The target is a mosquito (Culicidae) glutathione transferase: MSNLVLYTLHLSPPCRAVELTAKALGLELEQKTINLLTGDHLKPEFVKLNPQHTIPVLDDNGTIITESHAIMIYLVTKYGKDDSLYPKDPVKQARVNSALHFESGVLFARMRFIFERILFFGKSDIPEDRVEYVQKSYELLEDTLVDDFVAGPTMTIADFSCISTISSIMGVVPLEQSKHPRIYAWIDRLKQLPYYEEANGGGGTDLGKFVLAKKEENAKA

The starting design is a 90-residue minibinder: SKLERNLRYIAMMDKAFSIVKKKGYGDDEGYKLLKAMWDNIKANPDSELFDNEVLQGFMENFSERAQKALEDGQPINMESDFLSLLALFM

Co-folded model of the target and the binder:
Amino acid sequence: MSNLVLYTLHLSPPCRAVELTAKALGLELEQKTINLLTGDHLKPEFVKLNPQHTIPVLDDNGTIITESHAIMIYLVTKYGKDDSLYPKDPVKQARVNSALHFESGVLFARMRFIFERILFFGKSDIPEDRVEYVQKSYELLEDTLVDDFVAGPTMTIADFSCISTISSIMGVVPLEQSKHPRIYAWIDRLKQLPYYEEANGGGGTDLGKFVLAKKEENAKA
Amino acid sequence: SKLERNLRYIAMMDKAFSIVKKKGYGDDEGYKLLKAMWDNIKANPDSELFDNEVLQGFMENFSERAQKALEDGQPINMESDFLSLLALFM
């Protein structure tokens, strides 16, 4: 029996991306949701393994992997029955890596730039230039979707990474179907996965809803 | 020093929790969750977690709101604050 432990929080897009990957591979992860009452993620022994204090963190029989994209690549490479989710072909792999970097550096970074104001700094406004940055990210993603999936004609871990973030951003910065029909078609394709709702569905929409609720709460202070 | 800064943050947050408890939040579920999380964070005052500017912003904002609850009776939603602090680890 594989002893794969994931330190995780379902509200977190990168954690949901890893869960999507594990489900696609048929892997069972022992999920340790960050338990703030016990503080496992803050104990010195855990902090030594993860000095960045981030989730997700994978523990594969003592091998500690941080960063969601690294975890996803590791899982496909070590436990995948084939290479479909992270192709070994250099050109296909370069396209997957490019989409993964786009997710980190553009989608997730711009989401964080908006969400941090509300979640941690008590702000009730979202500057228009930050909204525009996210909207430009939607334009870039729409243009990238010339095939059915973000890195090409078949599904890869890049789709799992992008959908986990998009499903949360779109609850705060509207994603208009008339402007982004390819993104909506892509979302619909991913929602047909039998594990989509468990791994991403509610968690994706819950983060956006929480941010909007917190924004309203900050406005009343 | 960094340790002196961290201890000042710890003192500020401990005062904020004392204030909200004195205002009657001691049995509030959000208070219990947030306090438990805070107790685990402060258990390592040397932690580089205190260098995180997002955590610093949260601590300052929470402390300010606790003081306003004392001065003006403004309600404070600590279950929401607990969820915000969970996002620190995203």
């Amino acid at each position: 029996m594989s002893n794969l432990v994931l330190y995780t929080l379902h509200l977190s897009p990168p954690c949901r991306a890893v869960e999507l990957t594990a489900k696609a591979l048929g892997l069972e992860l022992e999920q340790k949701t960050i338990n703030l009452l016990t503080g496992d993620h803050l104990k010195p022994e855990f902090v030594k393994l993860n000095p960045q204090h981030t989730i997700p963190v994978l523990d594969d029989n003592g091998t500690i992997i941080t960063e969601s994209h690294a975890i996803m690549i590791y899982l496909v490479t070590k436990y995948g029955k084939d290479d479909s989710l992270y192709p070994k072909d250099p050109v296909k792999q370069a396209r997957v890596n490019s989409a993964l970097h786009f997710e980190s550096g553009v989608l997730f970074a711009r989401m964080r730039f908006i969400f941090e104001r509300i979640l941690f700094f008590g702000k009730s406004d979202i500057p228009e230039d930050r909204v525009e940055y996210v909207q430009k990210s939607y334009e870039l993603l729409e243009d990238t979707l010339v095939d059915d999936f973000v890195a090409g004609p078949t599904m890869t871990i890049a789709d799992f990474s992008c959908i986990s973030t998009i499903s949360s951003i779109m609850g705060v910065v509207p994603l208009e179907q008339s402007k982004h029909p390819r993104i909506y078609a892509w979302i619909d394709r991913l929602k047909q996965l039998p594990y989509y709702e468990e791994a991403n569905g509610g968690g994706g929409t819950d983060l956006g809803k929480f941010v909007l609720a917190k924004k309203e709460e900050n406005a009343k202070a | 020093s960094k340790l002196e800064r961290n201890l000042r943050y710890i003192a500020m947050m401990d005062k904020a929790f004392s204030i909200v408890k004195k205002k009657g939040y001691g049995d509030d579920e959000g208070y219990k969750l947030l306090k438990a999380m805070w107790d685990n964070i402060k258990a390592n005052p040397d932690s580089e977690l205190f260098d995180n500017e997002v955590l610093q912003g949260f601590m300052e904002n929470f402390s300010e709101r606790a003081q306003k609850a004392l001065e003006d009776g403004q309600p404070i939603n600590m279950e929401s604050d607990f969820l915000s602090l969970l996002a620190l680890f995203m």

The site includes target L36, L37, H41, L42, H53 and I55, the hydrophobic L119, F120, L207 and F210, and the charged K214 and E217. The binder meets it with helices 2, 3 and 4 and nearby loops. All structures and binding changes here are computed, not measured, and reflect a model's view of each interface. Each design mutates the baseline, the best design so far.

Problem: Binder A36, in helix 2, rests against target L37. Tell me whether A36R is predicted to gain or lose affinity.

Solution: Neither; predicted affinity is about the same, and the baseline stays. Arginine still touches L37, and its charge apparently finds no partner.

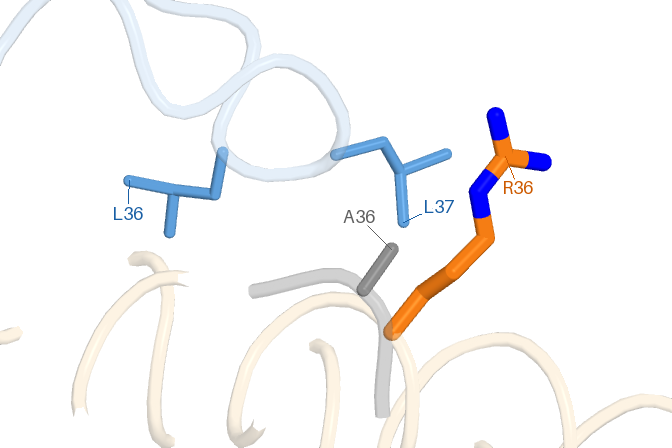
A36R beside target L36 and L37, with the old side chain gray, the new one orange and target residues blue. In every panel, a dashed line is a polar contact in that particular model; only those that persist from model to model count as bonds in the text.

Problem: Binder N44, in a loop, grazes target L42 and P44. Does N44D hurt predicted binding?

Solution: Yes, it does, and is dropped. Aspartate makes no lasting contact. Binder N40 and M90 pick up target L42 and P13, but binder M37 and N40 lose their hold on target L36. The new charge may shift helix 2.

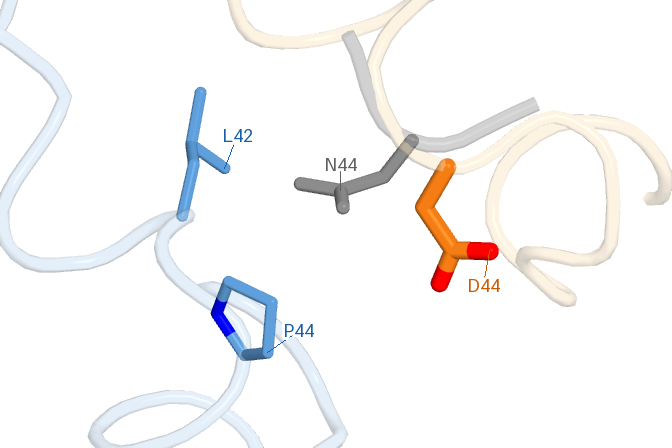
N44D with target L42 and P44.

Problem: Binder loop residue L49 touches target H53, while F82, in helix 4, has no regular partner on the target. Indicate whether L49A/F82Y raises, lowers or preserves predicted binding.

Solution: It lowers it sharply and is dropped. The model cannot place the binder reliably. A shortened leucine could lose H53, or the added hydroxyl could disturb the fold, but the effects cannot be separated.

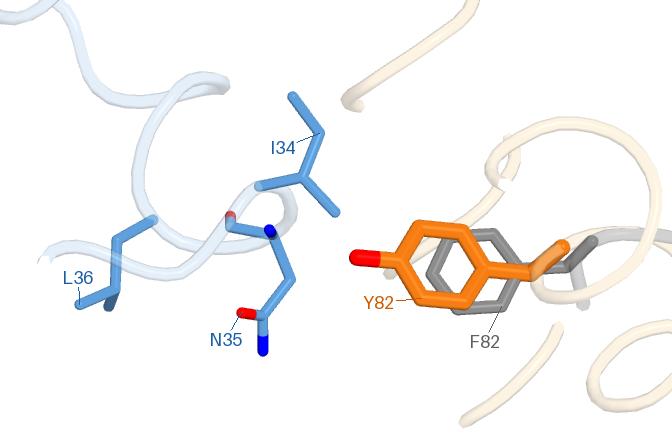
F82Y with target I34, N35 and L36.

Problem: In binder helix 4, L83 touches target F210 and A87 touches target F120. Tell me whether L83I/A87L should gain or lose affinity.

Solution: It gains a great deal of predicted affinity and becomes the baseline. I83 keeps F210, while L87 reaches target L9, L119, L207 and F210. Leucine plausibly fills a hydrophobic pocket that alanine leaves open, though this pair does not isolate either mutation.

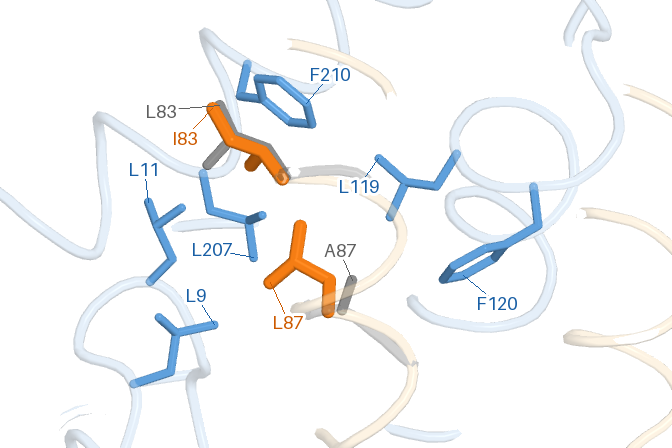
L83I/A87L among target L9, L11, L119, F120, L207 and F210.

Problem: Binder L87 now sits among target L9, L119, L207 and F210. Is L87F expected to hurt binding?

Solution: Yes, predicted binding weakens, so leucine stays. Phenylalanine keeps those neighbors and adds target L11 and F120. Touching more need not mean fitting better, and the rigid ring probably crowds the pocket.

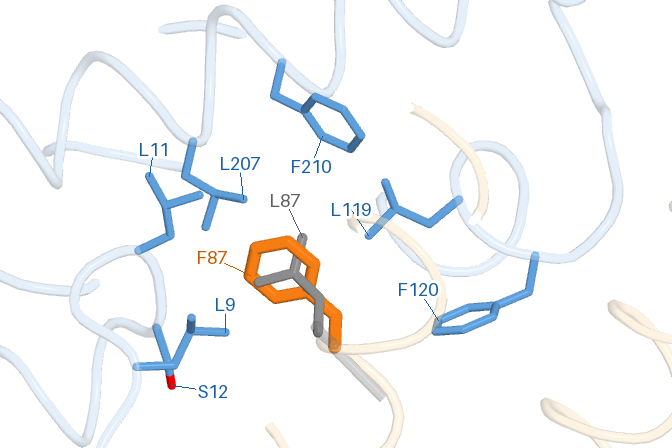
L87F among target L9, L11, L119, F120, L207 and F210.

Problem: Binder loop residue Q74 brushes target K220 and A221, and L88, in helix 4, lies against target F120. Indicate whether Q74N/L88I raises, lowers or preserves modelled binding.

Solution: It lowers it, and the baseline stands. N74 loses touch with the target. I88 keeps F120, but binder F58 and S84 no longer nestle against target F120 and L119. Isoleucine's branching near the backbone may disturb this patch, although Q74N could also contribute.

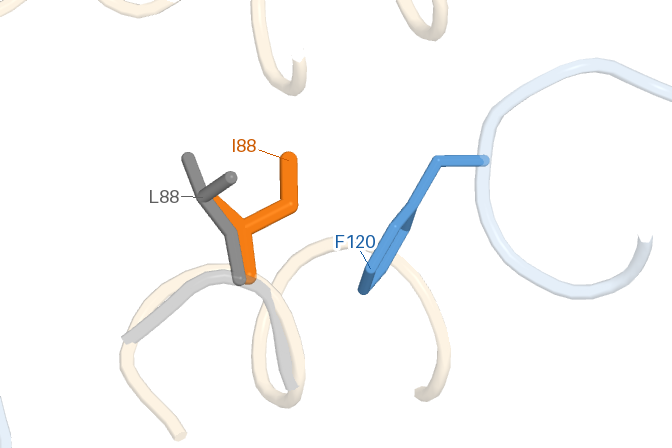
L88I against target F120.

Problem: Binder L87 contacts target L9, L119, L207 and F210. Tell me whether the model has L87K gaining or losing affinity.

Solution: It loses heavily in the prediction and is discarded. No dependable binding arrangement emerges. Lysine would bring a charge among hydrophobic side chains, likely giving up water with little in return.

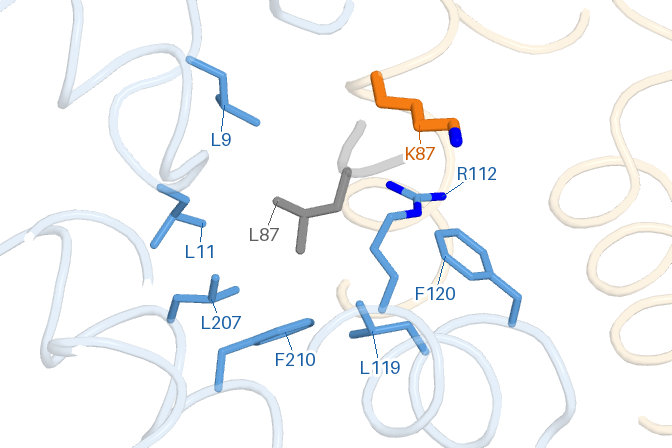
L87K, overlaid on the baseline's pose, with target L9, L11, R112, L119, F120, L207 and F210.

Problem: Binder L88 leans on target F120. Does L88Y hurt computed binding?

Solution: Yes, badly, so leucine stays. Tyrosine retains F120 and gains a backbone hydrogen bond with target R112, while binder L86 loses target I34. The larger, more polar side chain may nudge helix 4 out of position.

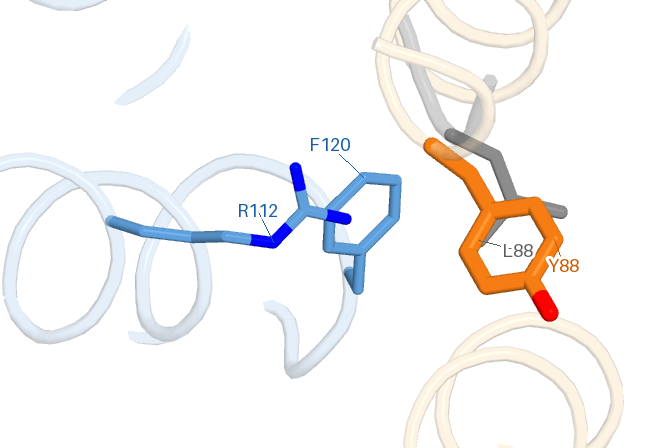
L88Y with target R112 and F120.

Problem: In this baseline, binder A36 only skims target L36. Indicate whether A36K raises, lowers or preserves predicted binding.

Solution: It roughly preserves it, and alanine stays. Lysine reaches target L37, as arginine did. This position probably lies at the rim, where a long side chain can leave its charge in water.

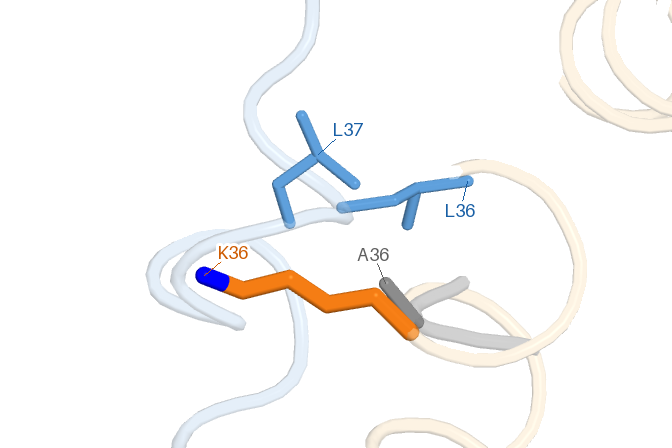
A36K beside target L36 and L37.

Problem: Binder S84, in helix 4, touches target L119 and hydrogen-bonds to its backbone. Tell me whether S84G is expected to gain or lose affinity.

Solution: It loses much of its predicted affinity and is set aside. Glycine makes only glancing contact with target F120 and F210. The L119 bond disappears, as does the one from binder S80 to target E217. Losing the hydroxyl probably removes an anchor, and glycine may also loosen the helix.

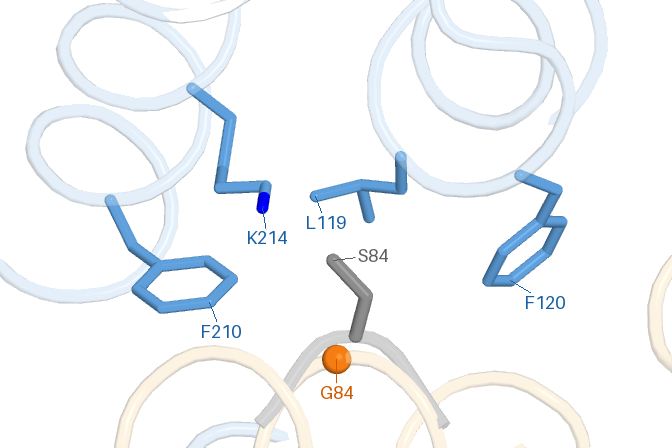
S84G with target L119, F120, F210 and K214.

Problem: Binder V54, early in helix 3, contacts target F120 and F121. Does V54P hurt predicted binding?

Solution: No, it helps, and joins L83I/A87L in the baseline. Proline keeps F120 but gives up F121, so the contacts do not explain the gain. Proline is often tolerated near the start of a helix and may stiffen this one usefully.

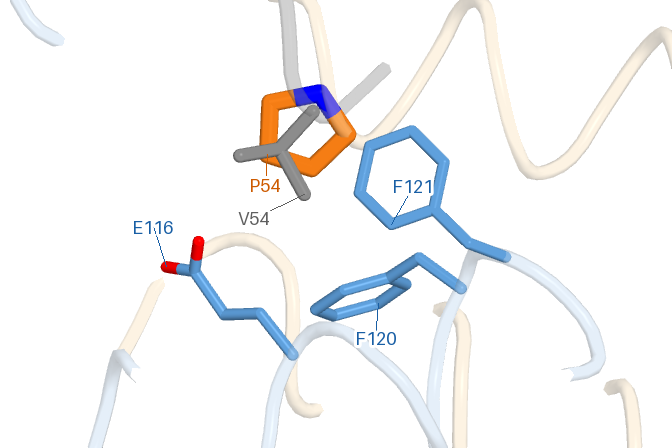
V54P with target E116, F120 and F121.

Problem: Binder E53, in helix 3, grazes target F121. Binder F89, in helix 4, touches target H41, L42, H53 and I55, and bonds backbone to backbone with I55. Indicate whether E53I/F89I raises, lowers or preserves modelled binding.

Solution: It more or less preserves it, leaving the baseline unchanged. Binder I53 settles against F121. I89 trades H41 and L42 for target I34, keeping H53, I55 and the backbone bond. The ring may be dispensable, or the mutations may offset each other.

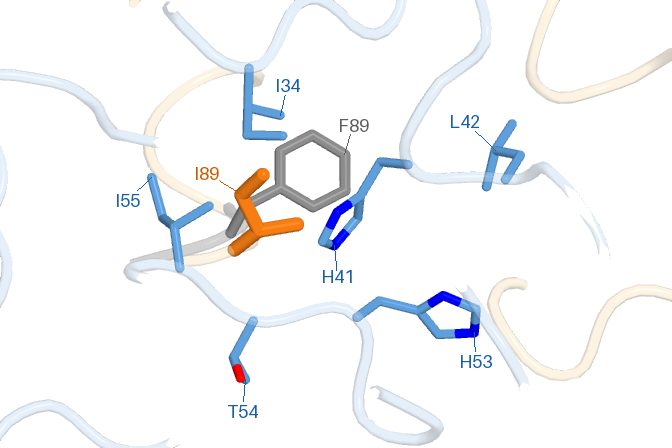
F89I with target I34, H41, L42, H53, T54 and I55.

Problem: Binder G57, in helix 3, lightly touches target F120 and F121, while loop residue Q74 skims target K220 and A221. Tell me whether G57V/Q74E should gain or lose affinity.

Solution: Predicted affinity falls steeply, and neither mutation is kept. V57 meets F121 and E74 just brushes A221, but binder F58 loses its backbone hydrogen bond to target F120. Valine may hold the backbones apart, though Q74E cannot be ruled out.

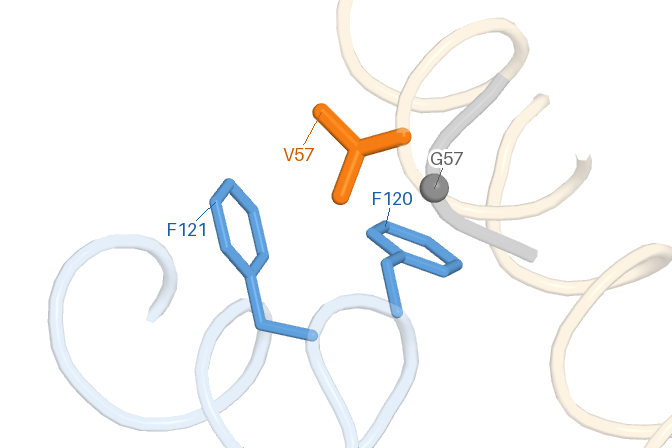
G57V with target F120 and F121.

Problem: M90, the binder's terminal residue, contacts target F108 and M111. Is M90A predicted to hurt binding?

Solution: No, computed binding is essentially unchanged, and methionine stays. Alanine instead touches target I55 and makes a backbone hydrogen bond with target S12. The chain end seems able to find other partners.

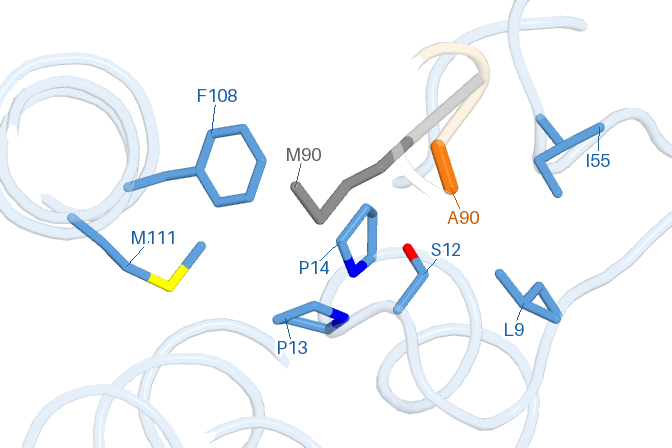
M90A with target S12, P13, P14, I55, F108 and M111.

Problem: Binder I83 touches target F210, and L87 is surrounded by target L9, L11, L119, L207 and F210. Indicate whether I83L/L87Q raises, lowers or preserves predicted binding.

Solution: It lowers it drastically and is dropped, with the model unsure where the binder sits. I83L only restores the starting residue, so a polar amide in the hydrophobic pocket is the likelier cause. That echoes L87K, although the two mutations here are not separated.

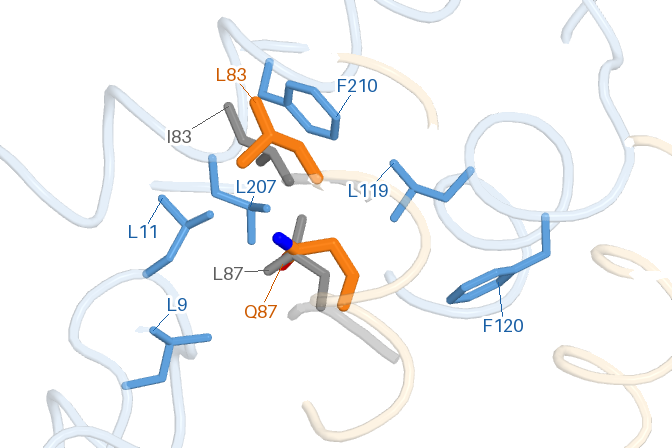
I83L/L87Q with target L9, L11, L119, F120, L207 and F210.

Problem: Binder L87 occupies that same pocket, and F89 contacts target H41, L42, H53 and I55. Tell me whether L87V/F89M is predicted to gain or lose affinity.

Solution: It suffers a large predicted loss and is not kept. V87 reaches only L119. M89 retains H41, I55 and the backbone bond, while binder S84 loses its hydrogen bond to target L119. Valine is probably too short for the pocket, but methionine may share the blame.

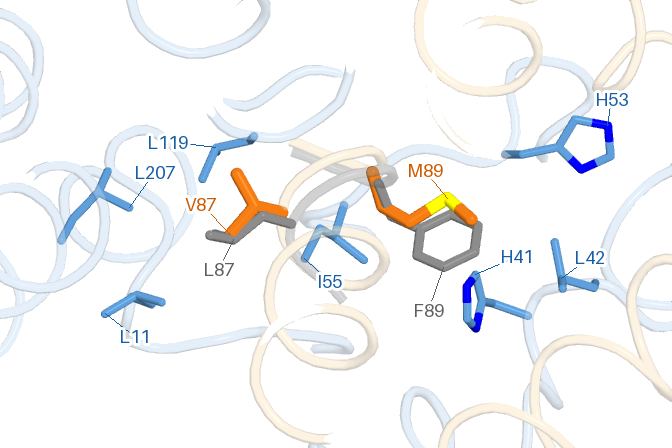
L87V/F89M with target L11, H41, L42, H53, I55, L119 and L207.

Problem: Binder F89 lies against target H41, L42, H53 and I55 and hydrogen-bonds to the I55 backbone. Does F89L hurt modelled binding?

Solution: No, the prediction hardly moves, and phenylalanine stays. Like isoleucine, leucine touches target I34, H53 and I55 and keeps the backbone bond. With no second mutation involved, this suggests the aromatic ring is optional.

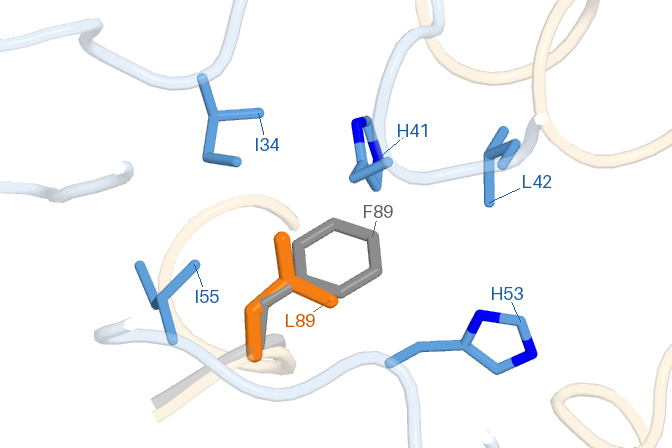
F89L with target I34, H41, L42, H53 and I55.

Problem: Binder S80, in helix 4, hydrogen-bonds to target K214 and E217, and M90 touches target F108 and M111. Indicate whether S80D/M90F raises, lowers or preserves predicted binding.

Solution: It lowers it greatly, so the baseline holds. D80 loses both bonds and touches target F210. F90 moves to target S12, P13 and P14, with a backbone hydrogen bond to target R112. Binder N77 lets go of target E217, and binder S84 loses its L119 bond. Aspartate may be repelled by E217, or the ring may displace the chain end; the pair cannot tell us which.

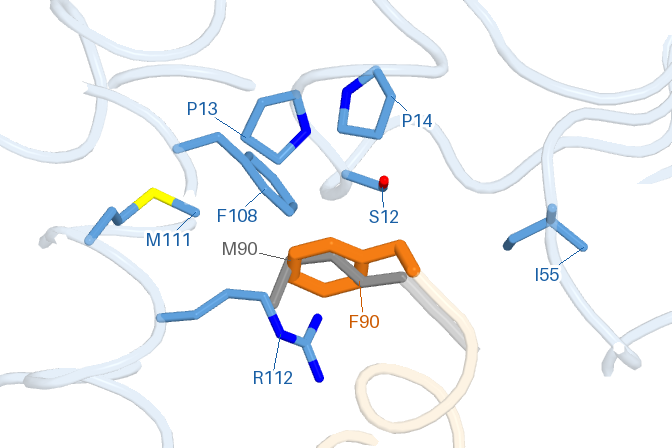
M90F with target S12, P13, P14, I55, F108, M111 and R112.

The best design overall carries V54P/L83I/A87L and is predicted to bind far better than the start, with a confidently modelled interface: SKLERNLRYIAMMDKAFSIVKKKGYGDDEGYKLLKAMWDNIKANPDSELFDNEPLQGFMENFSERAQKALEDGQPINMESDFISLLLLFM

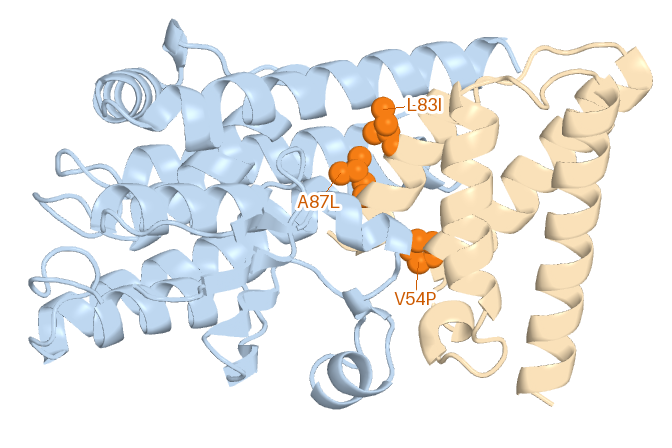
The final complex, with the target pale blue, the binder pale orange and side chains that differ from the start as orange spheres.

The predictions favor a binder whose helix 4 carries the interface. Position 87 does best with leucine in the pocket of target L9, L11, L119, L207 and F210. Phenylalanine and lysine fare worse there alone, as do valine and glutamine in paired mutations. Nearby, the model favors serine over glycine at 84 for the target L119 backbone, and leucine over tyrosine at 88 against target F120. I83 covers target F210, though its own contribution is untested. Position 89 accepts phenylalanine or leucine, with its backbone bonded to target I55.

In helix 3, proline is favored at 54. It seems prudent to keep G57 small, so that binder F58 can bond to target F120, and to retain binder N77, S80 and D81 facing target K214 and E217, though no single mutation tests these. Position 36 tolerates long, positively charged side chains, and position 90 tolerates alanine. Above all, the predictions argue against aspartate at 44, charge in the hydrophobic pocket, and extra bulk at 87 or 88.